The target was the hydrogenase maturation factor HybG from Escherichia coli O157:H7.

Target sequence: MCIGVPGQVLAVGEDIHQLAQVEVCGIKRDVNIALICEGNPADLLGQWVLVHVGFAMSIIDEDEAKATLDALRQMDYDITSA

Starting minibinder sequence: SMPKEFLRKLLEFARKEPDPKYVQLAVDALEEIIHELKSNPDYSYYYDLDEVKRYRDAAREEVAAKKAALAQ

In silico complex, binder last:
């Protein structure tokens, strides 16, 4: 089992307290970026993150995100429950 | 490990964040992990229940302290 689920940042607010909109396997989710945002939230646009319990845990590159999603699909897990 | 680093980052956020409303979000995340540990045995592969409870209790103390500071 993978602890986090990859998602791509679609939209951000003006400051760290505003939730980001992250697409996780076709489903849009509100995600707290406070743990990974080191300045301007706009720098996160288009980037991939690991989502866990409503927080973005880390920024990951696209190849890592796709590999993780492929691994999760092989395990037949419900990755939307991240 | 990543699960331990996540717990540490949540508590660090809770300690730095001055607004108890946003500190409560860290408490909520920790409570969700505790809930999953009770209903999903795969979570015990990543988390120790007693350890997560210690982080949750510490984050709750931060909420309480920041609420008390606002009341003064």
């Amino acid at each position: 089992m993978c602890i986090g689920v990859p998602g791509q940042v679609l939209a951000v607010g003006e400051d760290i307290h505003q939730l980001a909109q992250v697409e996780v396997c076709g489903i849009k989710r509100d995600v707290n970026i406070a743990l990974i945002c080191e300045g301007n939230p706009a720098d996160l646009l288009g980037q991939w993150v690991l989502v866990h319990v409503g927080f973005a845990m880390s920024i990951i590159d696209e190849d890592e995100a796709k590999a993780t999603l492929d691994a999760l699909r092989q395990m037949d897990y419900d990755i939307t429950s991240a | 490990s990543m699960p331990k680093e996540f717990l540490r980052k949540l508590l660090e956020f809770a300690r730095k964040e001055p607004d108890p409303k946003y500190v409560q979000l860290a408490v909520d995340a920790l409570e969700e992990i505790i809930h999953e540990l009770k209903s999903n045995p795969d979570y015990s592969y990543y988390y120790d229940l007693d350890e997560v409870k210690r982080y949750r209790d510490a984050a709750r103390e931060e909420v309480a302290a920041k609420k008390a500071a606002l009341a003064q």

All structures and outcomes were computed rather than measured, with each effect judged from how a predicted interface was rated.

## Round 1

The binder edits P3F, F6W, A29V and Y46I greatly reduced predicted binding relative to the starting design, which remained the reference. In helix 1, F3 reached beyond target I3 to H52 and M57, while W6 kept the partners of F6. In helix 2, V29 still met target V53 and F55, so the added bulk at 6 or 29 may have crowded an already filled site. In helix 3, I46 lost the tyrosine's hydrogen bond to the target M1 backbone, although binder D42 gained one.

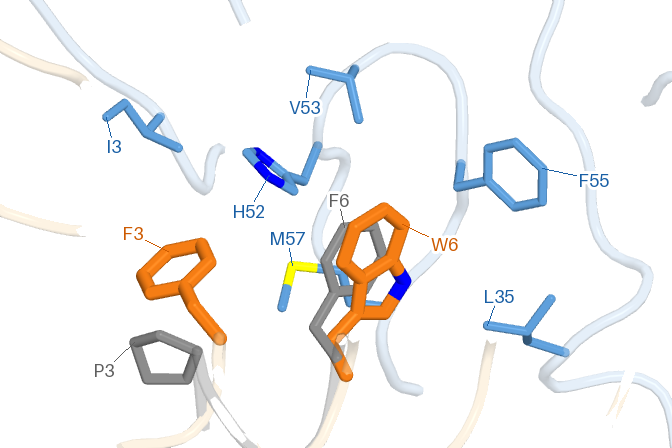
F6W and P3F beside target I3, L35, H52, V53, F55 and M57, with old side chains gray, new ones orange and target residues blue. Here and below, any dashes link polar atoms that lie close in one sampled model; the discussion ignores those that don't recur across predictions.

## Round 2

With P3L, A29T, I33S and D42F, the design ranked lower and was set aside. The new hydroxyls on helix 2 formed hydrogen bonds, T29 to target N32 and S33 to the target V53 backbone. However, the binder shifted, and its E17 lost a hydrogen bond to target H17. Polar groups may be a poor trade for nonpolar packing around target V53 and F55.

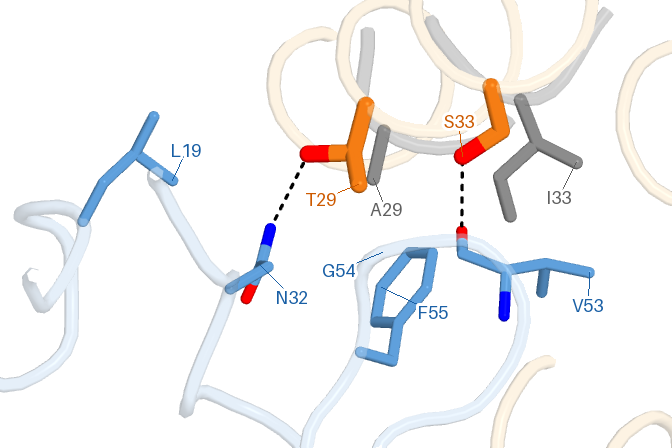
A29T and I33S near target N32, V53, G54 and F55, with the old binder laid onto the new pose.

## Round 3

E12S, Y22F and D50E left predicted binding essentially unchanged, and the reference stood. Binder positions 12 and 50 had no lasting contact with the target. F22 lay against target H17 as the tyrosine had, suggesting that the hydroxyl was dispensable.

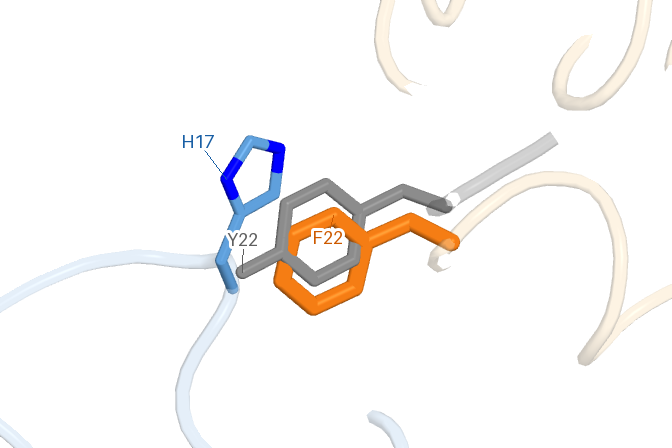
Y22F beside target H17.

## Round 4

The pair L10I and D42V ranked about level with the reference and was not kept. I10 preserved the leucine's hydrophobic contacts with target L35 and F55. V42 picked up target M1, while helix 1 lost some packing, including that of binder F6 on target F55. The gains and losses may have cancelled.

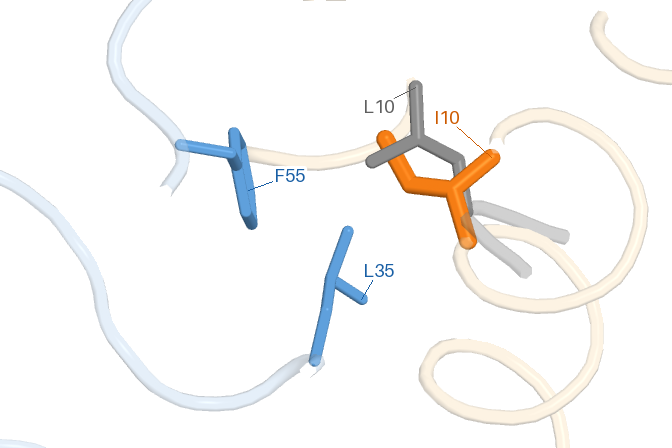
L10I beside target L35 and F55.

## Round 5

P3W, Y22L and E32L improved predicted binding slightly, giving a new reference. Where proline had met only target I3, the broad indole of W3 also covered H52 and M57. L22 and L32 retained contact with target H17 and V53, respectively. Extra nonpolar packing could explain the gain, but no edit was tested alone.

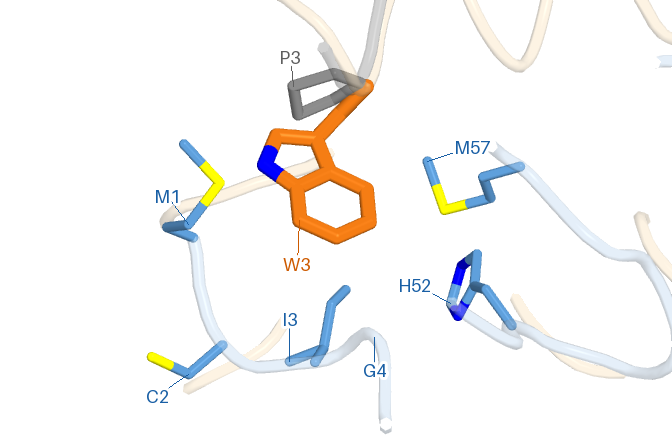
P3W among target M1, C2, I3, G4, H52 and M57.

## Round 6

The variant carrying W3P, L25S, A29F and R54K ranked far lower and was dropped. It could not be placed reliably on the target, so its contacts were unknown. Proline 3 had been tolerated at the start, and binder position 54 lay outside the interface. Suspicion therefore fell on the polar S25 and bulky F29, which both replaced residues resting on target F55.

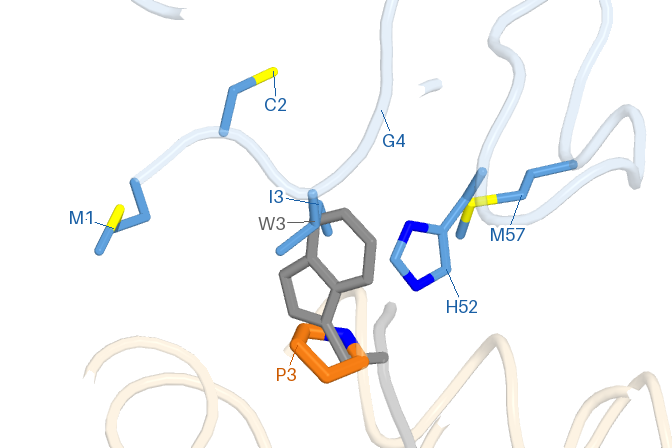
W3P with target M1, C2, I3, G4, H52 and M57.

## Round 7

After W3Y, L32Y, Y43H and Y46V, predicted binding was about the same, so the reference stayed. Y3 kept the tryptophan's partners and added a hydrogen bond to the target G4 backbone, while Y32 remained on target V53. V46 gave up the hydrogen bond to the target M1 backbone, but H43 formed one, perhaps compensating.

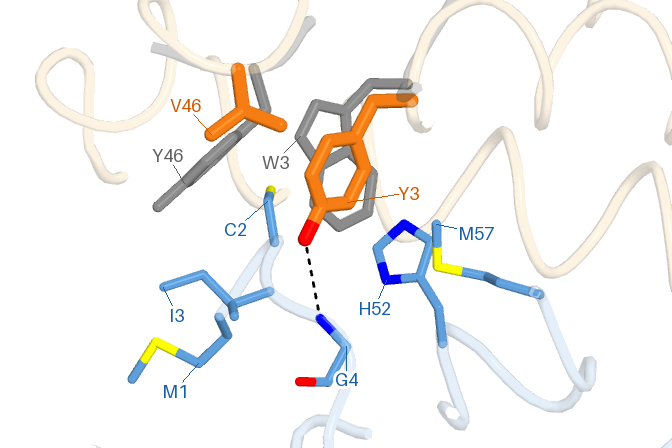
W3Y and Y46V near target M1, C2, I3, G4, H52 and M57.

## Round 8

The design with W3A, L22Y, L32E and Y45R ranked higher and became the reference. Positions 22 and 32 regained their starting residues, leaving A3 and R45 as the only differences from the start. These merely grazed target I3 and M1, respectively, but binder M2 gained packing against target I3 and L50. A small residue at 3 may have let its neighbour settle, although the contacts did not fully explain the gain.

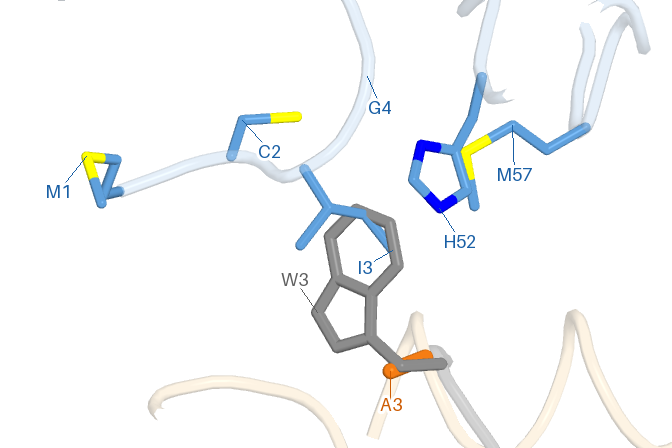
W3A among target M1, C2, I3, G4, H52 and M57.

## Round 9

Y22Q, Y46L and Y47H made no clear difference to predicted binding and were not carried forward. Q22 still lay against target H17, and H47, in the loop after helix 3, preserved the hydrogen bond to target H52. L46 kept the packing on target M1 and I3 without the backbone hydrogen bond, suggesting that this bond was not essential.

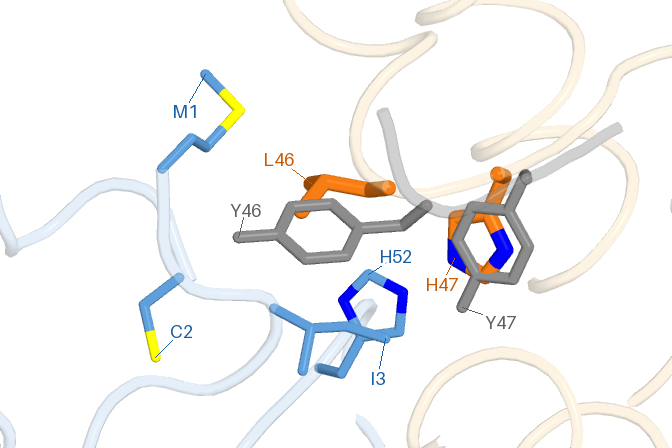
Y46L and Y47H beside target M1, C2, I3 and H52.

## Round 10

With Y22H and L25Y, the ranking hardly moved, and the reference held. H22 added a hydrogen bond to target H17, and Y25 rested on target L19 and F55, where leucine had only brushed N32 and F55. Losses elsewhere, including binder L10 against target L35, may have offset these additions.

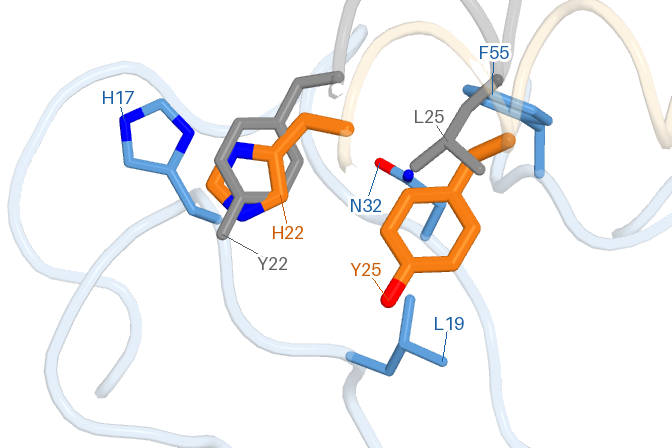
L25Y and Y22H near target H17, L19, N32 and F55.

## Round 11

S44Y, R45Y, K53E and R60K left predicted binding effectively unchanged and were not retained. Only Y45 engaged the target, leaning on its M1. That the tyrosine could return without evident cost suggested that arginine had not driven the gain in round 8.

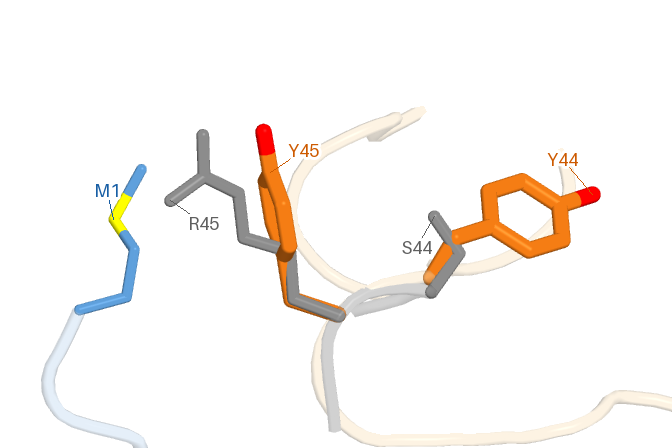
R45Y and S44Y with target M1.

## Round 12

L25P and D50E improved predicted binding, and both entered the reference. Early in helix 2, P25 sat against target F55, which the leucine had only skimmed. Proline's compact ring can fit well against an aromatic face. E50, in helix 4, made no persistent target contact and had been part of the neutral round 3, so L25P was the likelier cause.

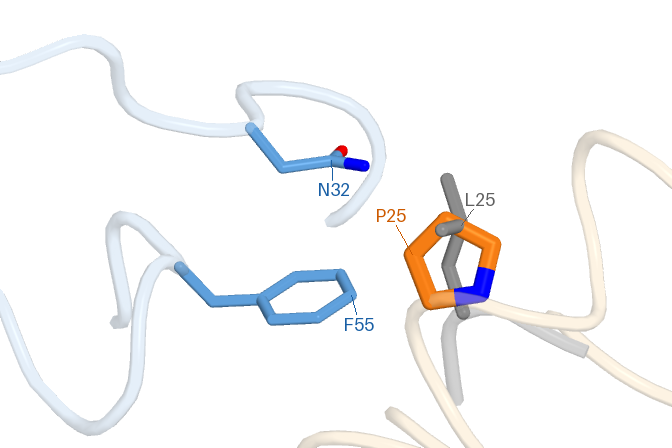
L25P beside target N32 and F55.

## Round 13

A variant with E12A and R45L ranked alongside the reference and did not replace it. Binder position 12 remained off the interface, and L45 touched target M1 as lightly as arginine had. Neither charge appeared important.

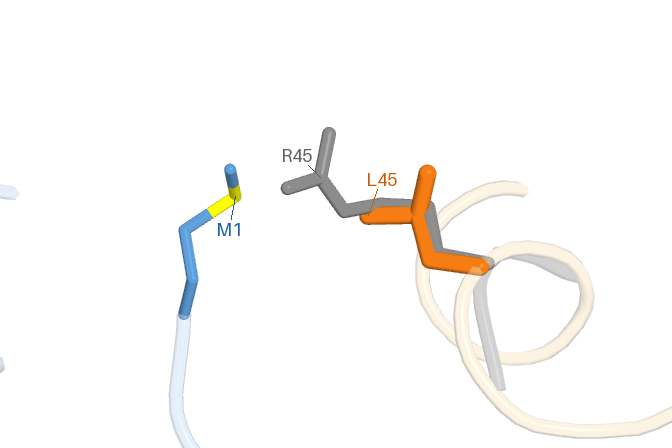
R45L beside target M1.

## Round 14

Y22I, A26M and A29F sharply reduced predicted binding, leaving the reference in place. I22 met target I16 as well as H17, and M26 pressed on target F55. F29 kept target F55 but traded V53 for G54. Meanwhile, binder M2 lost target L50 and M57, and binder F6 lost target L35. Added bulk on helix 2 probably disturbed the seating of helix 1.

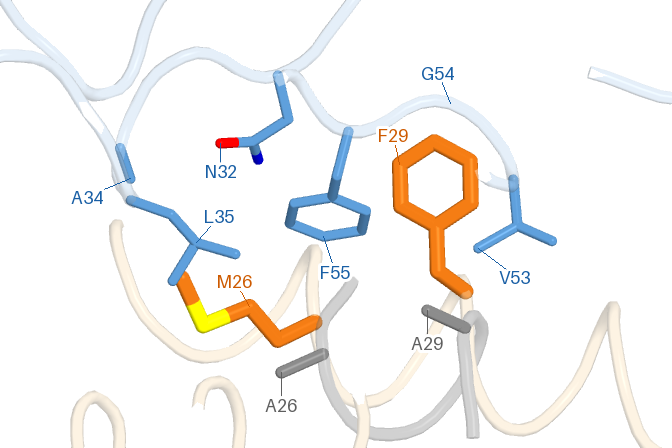
A29F and A26M near target N32, A34, L35, V53, G54 and F55.

## Final design and target preferences

The round 12 design was the best overall. It carried P3A, L25P, Y45R and D50E, and ranked far higher than the start.

Final sequence: SMAKEFLRKLLEFARKEPDPKYVQPAVDALEEIIHELKSNPDYSRYYDLEEVKRYRDAAREEVAAKKAALAQ

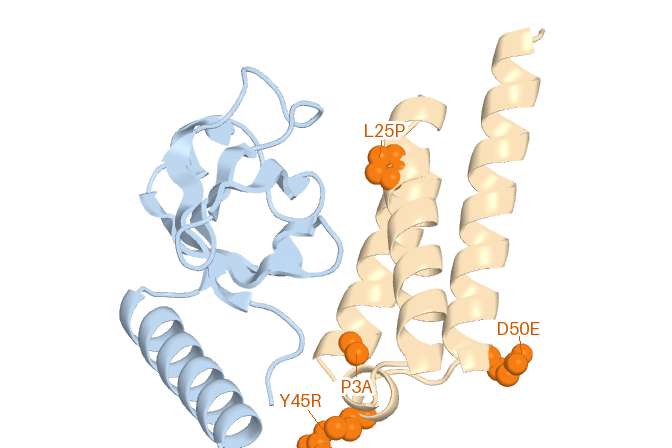
The final complex, with the target pale blue, the binder pale orange and side chains that differ from the start as orange spheres.

The predictions favored a close hydrophobic fit over target L35, H52, V53, F55 and M57. Binder F6 touched all of these, flanked by M2, L10 and F13 in helix 1 and by P25, A29 and I33 in helix 2. The best design had compact residues at 3, 25 and 29, although aromatics were tolerated at 3 and 25.

At the edges, binder E17 hydrogen-bonded to target H17, Y46 to the target M1 backbone, and Y47 to target H52. Histidine could stand in at 47, and positions 22, 32, 45 and 46 accepted varied side chains.

The predictions disfavored crowding the helix 2 face against target V53 and F55, and possibly making its centre polar. Every variant that replaced A29 with something larger ranked lower, though always alongside other edits. Extra contacts or hydrogen bonds did not by themselves ensure better predicted binding.